# Sequence edits in a nanobody against Glycoprotein 24A

The target is Glycoprotein 24A from Dictyostelium discoideum.

Target sequence: MVDLKITLVNEDGESTISGKGHPLPAPLIFPPIYIFRFTQYQTEGKLWDKNEFQIKSGKIEFDGEEYDIPESKGTWSKDDEENAIDVNLHLFRPPEKFFPKN

Starting nanobody, numbered sequentially along its chain: QVQLQESGGGLVQPGGSLRLSCAASGFTNPYQSLNWVRQAPGEGREWVSSIALYDGSTYYADSVKGRFTIARDNVKNTLYLLMDSLKSDDTAVYYCARGYLNAYNRDLYVLSWGQGTQVTVSS

Modelled complex:
Amino acid sequence: MVDLKITLVNEDGESTISGKGHPLPAPLIFPPIYIFRFTQYQTEGKLWDKNEFQIKSGKIEFDGEEYDIPESKGTWSKDDEENAIDVNLHLFRPPEKFFPKN
Amino acid sequence: QVQLQESGGGLVQPGGSLRLSCAASGFTNPYQSLNWVRQAPGEGREWVSSIALYDGSTYYADSVKGRFTIARDNVKNTLYLLMDSLKSDDTAVYYCARGYLNAYNRDLYVLSWGQGTQVTVSS
């Protein structure tokens, strides 16, 4: 696991989640969804008050790479058993590094 | 709290059939899958079959395709694996698992495991 930060901007302002994380395998649906699991995380901003959100813009910082998030939608869920957060985003052609290995 | 409880394993002759069941409750994330994974003695775990919660799509390892059927009863929250035409190579402990699957590359990340049920195919 490596440092992972997602910054999201919506009508309520900027929100972030950062911590240790990695991409997870995702189901084959359309539009494509990408799942990021965070542990040892810290959240800021109002976006996390709702399980579903609109995204005007954002950024993913993962393992030395940055990806600008276009206007889109997302969801998140908490895994209380693992004390982890899964952030689910619809991305357009992100770097292959954002796909889980093997 | 998510709980996974398998049942239905046993001893069967080659060519026989078994139905495995897994009581599987507590899921709230539609992007997860329910999965069967098996482990033969002295071997690593082998993915067998999955059903996606989002749309009910089913997926099978090549080694079991055409012989095994995965199904889910959403009312009873029960996952099934119907195993037909069993072979000695199918002998293993079968685990029910909750996790995330990418069926394209067969990548499964397991969040929770059941305790397993033994299937033995022997004459």

All structures and outcomes are computed, not measured: each edit's effect is inferred from how a model rates the predicted interface.

## p.Asp107Glu

The binder edit p.Asp107Glu, in CDR3, is predicted to be deleterious. Asp107 rests against target Pro25, whereas the glutamate candidate cannot be placed reliably on the target. The charge is unchanged, so the extra methylene probably fits poorly. The starting design remains the running best.

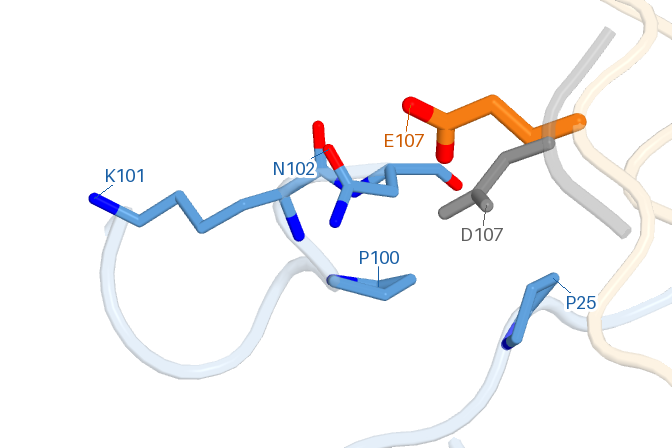
Close-up of p.Asp107Glu, with the old side chain gray, the new one orange, and target Pro25, Pro100, Lys101 and Asn102 blue. Here and below, any dashes link polar atoms that lie close in one sampled model; the text follows the consensus of the predictions, so the two can differ.

## p.Thr28His

With p.Thr28His in CDR1, the modelled interface improves. Threonine has no consistent partner, but His28 packs against target Lys78 and Asp79, hydrogen-bonds to Asp86, and bonds through its backbone to Ser77. The longer, polar imidazole appears to reach strands that threonine cannot.

Binder Asn29 trades its hydrogen bond to target Ser77 for bonds to Asp86 and Asn88. Binder Tyr100 stops packing against target Asp86, and binder Ser112 loses its bond to target Glu81. The edit is carried forward.

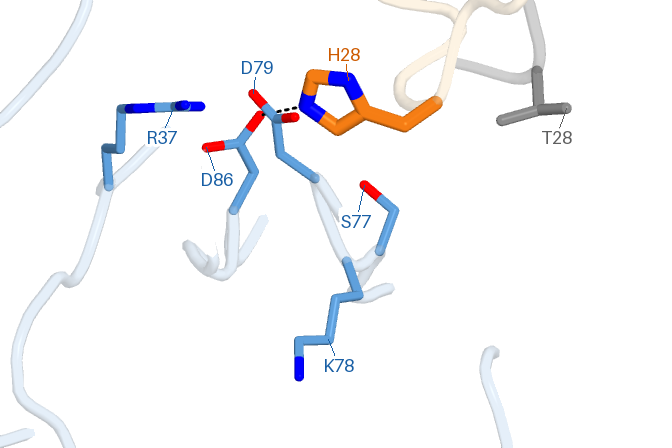
The p.Thr28His edit with target Arg37, Ser77, Lys78, Asp79 and Asp86.

## p.Leu101Trp

In CDR3, p.Leu101Trp is predicted to be neutral. Both side chains only graze target Pro25, Ala26 and Pro27, so the indole seems to add little direct packing. Binder Asn102 gains contact with target Pro25 and the Ala26 backbone, and binder Ala103 with target Leu28, without net benefit. Leu101 stays.

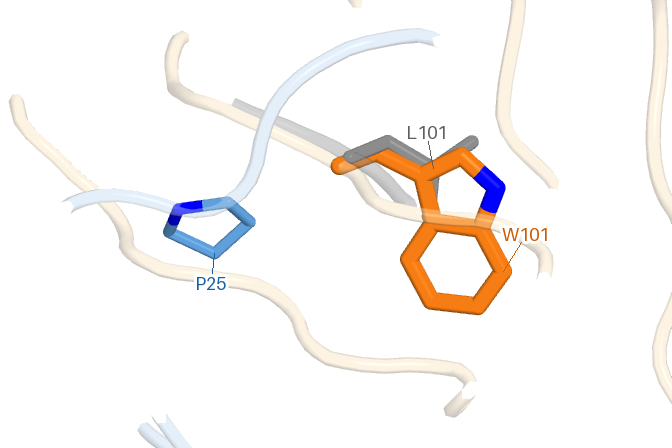
The p.Leu101Trp edit with target Pro25.

## p.Tyr100Met

The CDR3 candidate p.Tyr100Met is expected to be a much weaker binder than the running best. Tyr100 covers target Leu24, Pro25 and Ile35 and hydrogen-bonds to Asp86; methionine keeps only Leu24 and Pro25. Binder His28 also loses target Ser77, Lys78 and Asp79. Salt bridges from binder Arg98 to target Asp79 and Glu81 do not compensate, and the edit is dropped.

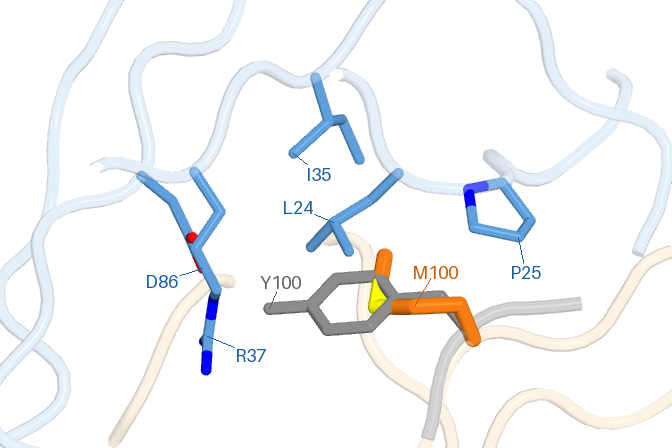
The p.Tyr100Met edit with target Leu24, Pro25, Ile35, Arg37 and Asp86.

## p.Tyr100Phe

At the same position, p.Tyr100Phe is expected neither to help nor to hurt. Phenylalanine gives up the bond to target Asp86 but retains Leu24, Pro25 and Ile35. Set beside methionine, this suggests that the flat ring matters more than the hydroxyl on this nonpolar patch, although new polar contacts from binder Gln1, His28 and Arg98 may offset a loss. Tyr100 is retained.

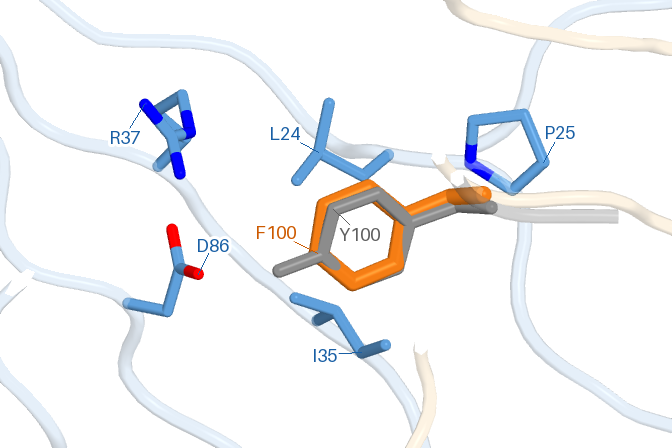
The p.Tyr100Phe edit with target Leu24, Pro25, Ile35, Arg37 and Asp86.

## p.Tyr54Val

The CDR2 edit p.Tyr54Val is predicted to be beneficial. Tyrosine lies against target Ile29, while valine meets Pro27 instead. A compact, branched hydrocarbon may sit more comfortably against this nonpolar loop. The candidate becomes the running best, carrying His28 and Val54.

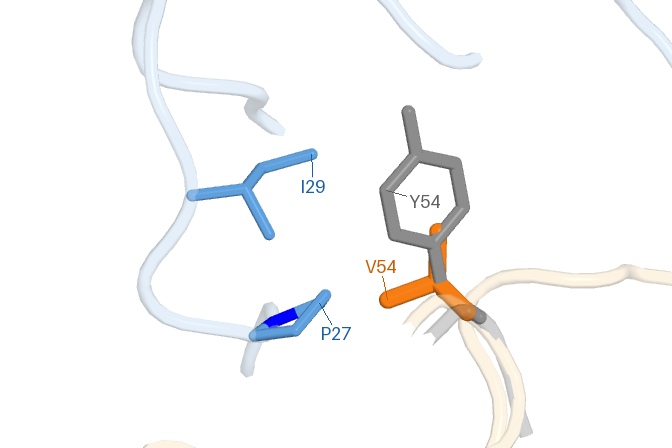
The p.Tyr54Val edit with target Pro27 and Ile29.

## p.Asn105Leu

By the model, p.Asn105Leu in CDR3 leaves the design about as likely to bind. Binder Asn105 only brushes target Asn102, and leucine finds no lasting partner, as might be expected at the interface's edge. New contacts from binder Gln3 to target Glu81 and binder Tyr31 to target His90 bring no net gain. The edit is not kept.

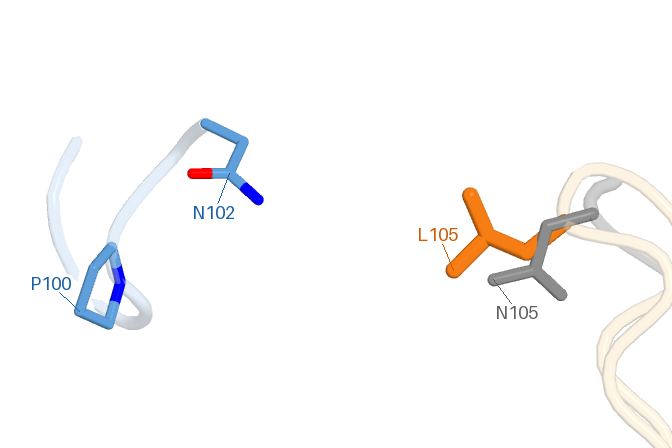
The p.Asn105Leu edit with target Pro100 and Asn102.

## p.Arg98Glu

Reversing a charge at the base of CDR3 with p.Arg98Glu is expected to hurt. Arg98 forms a salt bridge with target Glu81, whereas glutamate makes no stable contact and is plausibly repelled. Further along the loop, binder Tyr104 and Asp107 lose target Leu28 and Pro25, respectively. Arg98 stays.

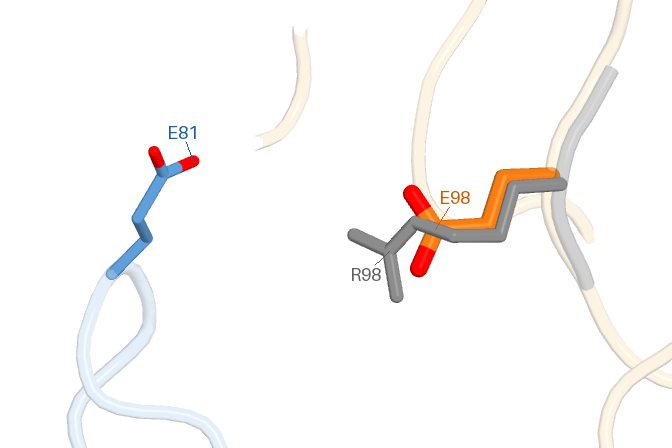
The p.Arg98Glu edit with target Glu81.

## p.His28Gln

The modelled interface deteriorates sharply with p.His28Gln in CDR1. His28 engages target Ser77, Lys78, Asp79 and Asp86, but glutamine yields no dependable arrangement of the complex. Both glutamine and threonine can form hydrogen bonds, so histidine's advantage probably involves the shape of its ring. His28 is retained.

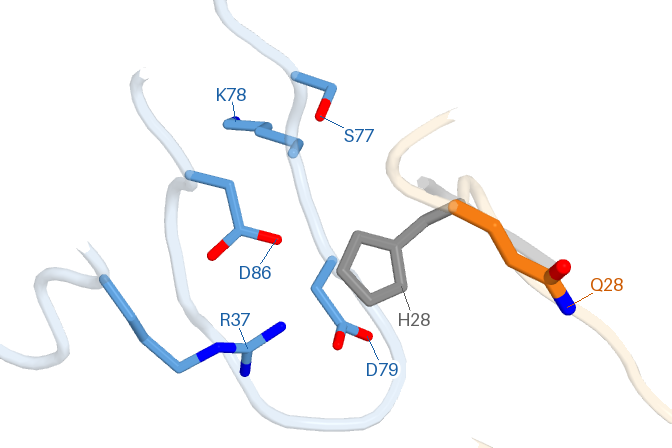
The p.His28Gln edit with target Arg37, Ser77, Lys78, Asp79 and Asp86.

## p.Asn102Phe

With p.Asn102Phe in CDR3, the candidate is far less likely to bind, by the model. Binder Asn102 sits against target Pro25; with phenylalanine, the nanobody's placement becomes uncertain. A large ring may not fit so close to the target loop. The edit is discarded.

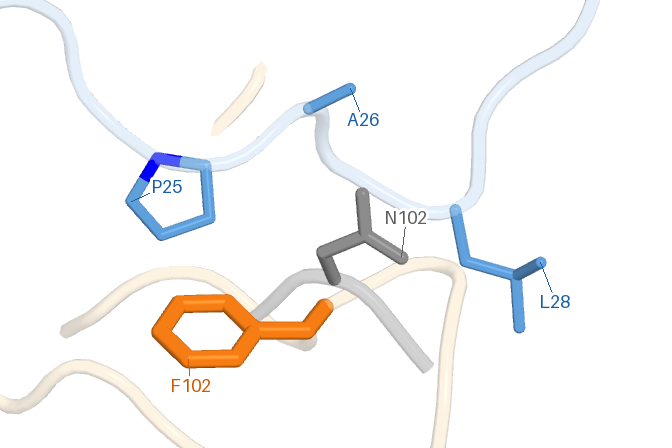
The binder's p.Asn102Phe edit with target Pro25, Ala26 and Leu28.

## p.Tyr31Leu

The CDR1 edit p.Tyr31Leu is predicted to be strongly deleterious. Tyr31 spans target Pro27, Ile29, Ile33, Ile35 and Asn88, and the leucine candidate has no convincing docked structure. Hydrophobicity alone appears insufficient for this broad, mostly nonpolar surface. Tyr31 stays.

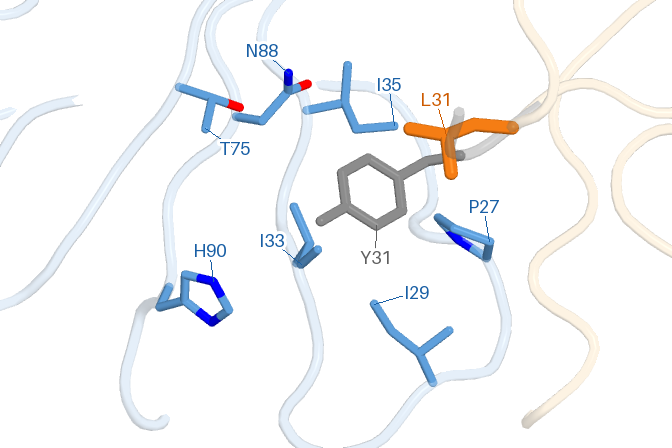
The p.Tyr31Leu edit with target residues including Pro27, Ile29, Ile33, Ile35 and Asn88.

## p.Tyr100Met in the Val54 background

Applied to the running best that now includes Val54, p.Tyr100Met is again expected to hurt greatly. Of tyrosine's target partners, methionine retains Pro25 and loses Leu24, Ile35 and Asp86. The nanobody shifts: its His28 loses target Ser77, Asp79 and Asp86, and its Arg98 approaches the similarly charged target Arg37. Both methionine candidates disturb His28, suggesting that the ring at 100 helps position CDR1 too. The running best is unchanged.

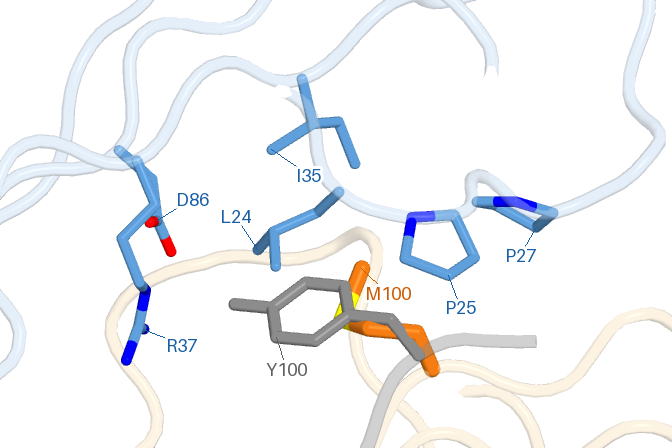
The p.Tyr100Met edit with target Leu24, Pro25, Pro27, Ile35, Arg37 and Asp86.

## p.Tyr31Phe

Removing a CDR1 hydroxyl with p.Tyr31Phe is expected to give a much weaker binder. Phenylalanine keeps all of tyrosine's packing partners. Binder Val54 loses target Pro27, while binder Asn102 gains a hydrogen bond to target Asn102. The hydroxyl seems important, but these modest contact changes do not explain so large an effect. The edit is dropped.

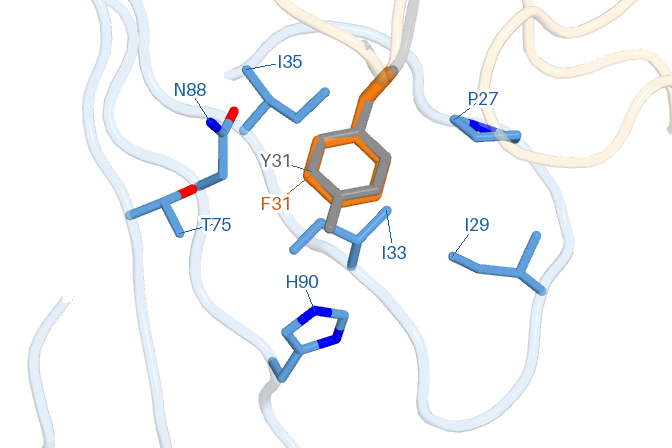
The p.Tyr31Phe edit with target residues including Pro27, Ile29, Ile33, Ile35 and Asn88.

## p.Ala103Gly

With p.Ala103Gly in CDR3, the modelled interface deteriorates. Alanine lightly touches target Leu28, whereas glycine makes a backbone-to-backbone hydrogen bond with Ala26. Binder Asn102 gains target Phe99 and Pro100, binder Asp107 exchanges target Pro25 for Lys101, and binder Tyr104 loses target Leu28. Glycine's flexibility may let the loop abandon its better packing. Ala103 is retained.

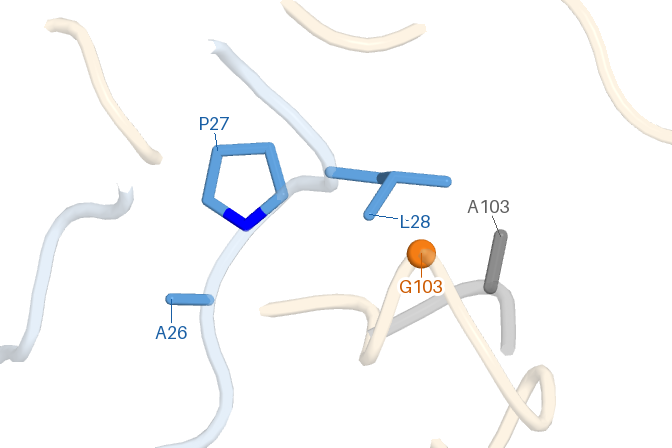
The p.Ala103Gly edit with target Ala26, Pro27 and Leu28.

## p.Asn102Trp

The CDR3 edit p.Asn102Trp is predicted to be highly deleterious. Asparagine's contact with target Pro25 gives way to a complex too uncertain to interpret. Together with the phenylalanine result, this suggests limited room or a need for the polar amide. Binder Asn102 stays.

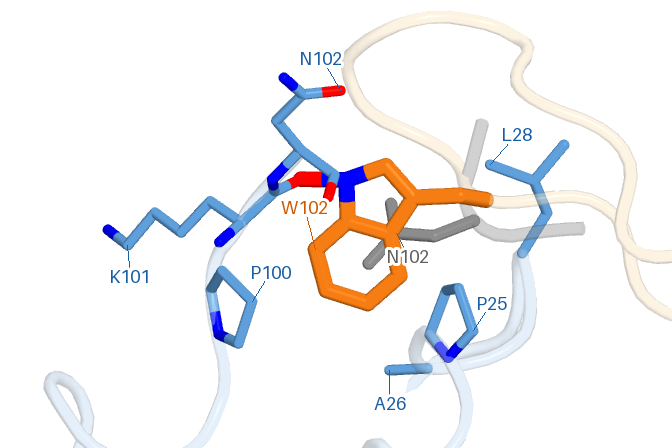
The binder's p.Asn102Trp edit with target Pro25, Ala26, Leu28, Pro100, Lys101 and Asn102.

## p.Leu101Tyr

One residue earlier in CDR3, p.Leu101Tyr is expected to help slightly. Like leucine, tyrosine only skims target Pro25, Ala26 and Pro27. Binder Asn102 gains a hydrogen bond to the target Ala26 backbone, and binder Ala103 settles against target Leu28. The benefit may be indirect, though the neutral tryptophan candidate gains these contacts too, so they do not fully explain it. Tyr101 joins the running best.

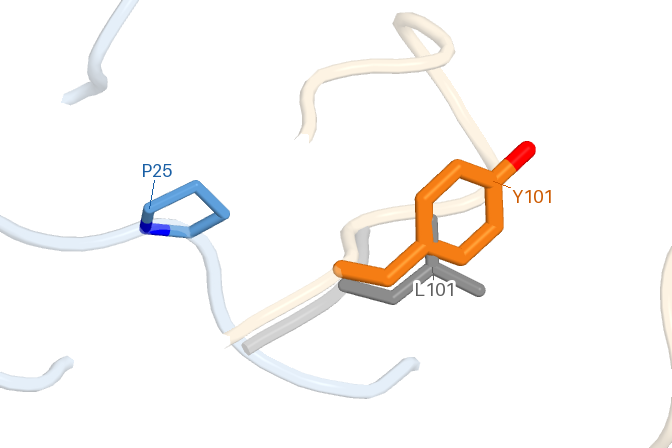
The p.Leu101Tyr edit with target Pro25.

## p.Val54Met

By the model, p.Val54Met in CDR2 makes binding far less likely. Valine rests on target Pro27, while methionine leaves the binding orientation unresolved. Size alone is an unlikely cause, because the larger tyrosine is accommodated in earlier designs; methionine's flexible, unbranched shape may be responsible. Val54 is retained.

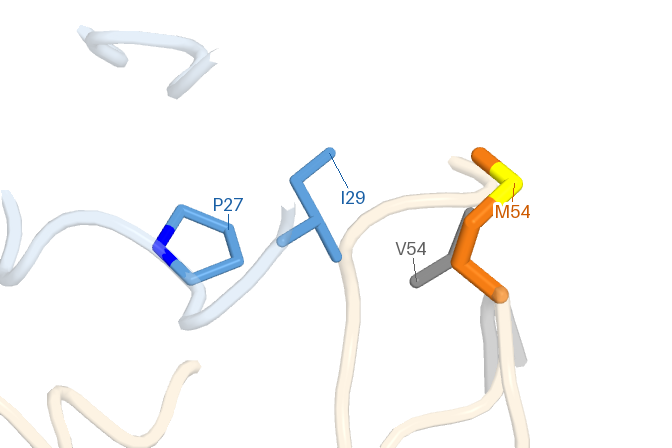
The p.Val54Met edit with target Pro27 and Ile29.

## p.Leu111Ile

Near the end of CDR3, p.Leu111Ile is predicted to be neutral. Leucine makes marginal contact with target Arg37 and Asp79, and isoleucine leans on Glu82. Binder His28 and Asn105 gain target Arg37 and Lys101, respectively, while framework Val2 loses its backbone bond to target Glu81. These changes appear to balance, and Leu111 stays.

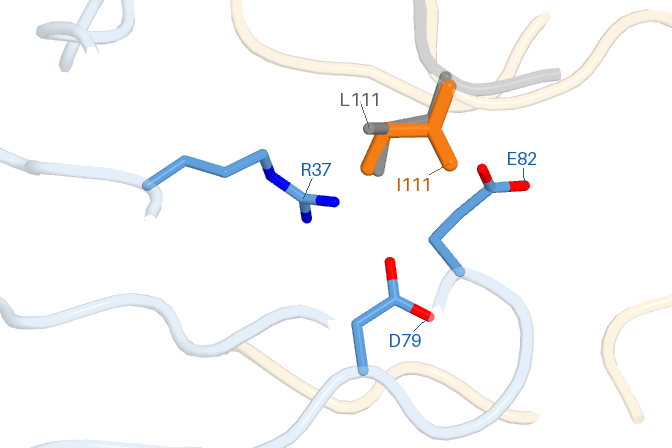
The p.Leu111Ile edit with target Arg37, Asp79 and Glu82.

## p.Tyr31Thr

The CDR1 edit p.Tyr31Thr is expected to hurt severely. Tyrosine bridges the target's Pro27 and Ile29 loop and its strand residues Ile35 and Asn88, but threonine gives no trustworthy complex. A hydroxyl on a short side chain apparently cannot replace the whole phenol. The edit is discarded.

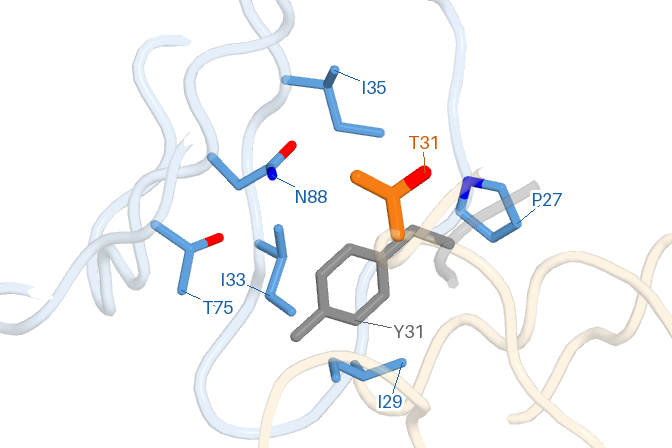
The p.Tyr31Thr edit with target Pro27, Ile29, Ile33, Ile35, Thr75 and Asn88.

## p.Thr28His + p.Tyr54Val + p.Leu101Tyr

The overall best design carries p.Thr28His + p.Tyr54Val + p.Leu101Tyr. Its interface is confidently predicted, and it is expected to be a much stronger binder than the starting nanobody.

Final sequence: QVQLQESGGGLVQPGGSLRLSCAASGFHNPYQSLNWVRQAPGEGREWVSSIALVDGSTYYADSVKGRFTIARDNVKNTLYLLMDSLKSDDTAVYYCARGYYNAYNRDLYVLSWGQGTQVTVSS

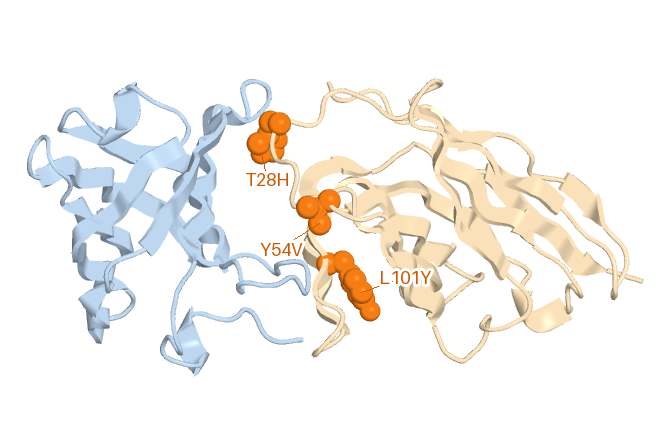
The whole final complex, with the target pale blue, the binder pale orange, and side chains that differ from the start as orange spheres.

## What the predictions favor

The predictions favor aromatic rings on the target's nonpolar surface between Leu24 and Ile35. Binder position 31 prefers tyrosine over phenylalanine, leucine and threonine. Position 100 accepts tyrosine or phenylalanine, but not methionine. At 54, compact valine against target Pro27 is preferred to tyrosine and especially to methionine.

On the polar side, they favor binder His28 against target Ser77 to Asp79 and Asp86, and a positive Arg98 opposite target Glu81. Binder Asn29 bonds to target Asp86 and Asn88, and binder Tyr109 covers target His22, Leu24 and Pro25, though neither is tested by an edit.

Within CDR3, the model prefers a small polar Asn102, Ala103 and the short acid Asp107, with a slight advantage for Tyr101. Positions 105 and 111 tolerate the edits tried without gain. The predictions argue against glutamine at 28, a negative charge at 98, bulky aromatics at 102, glycine at 103 and a longer acid at 107.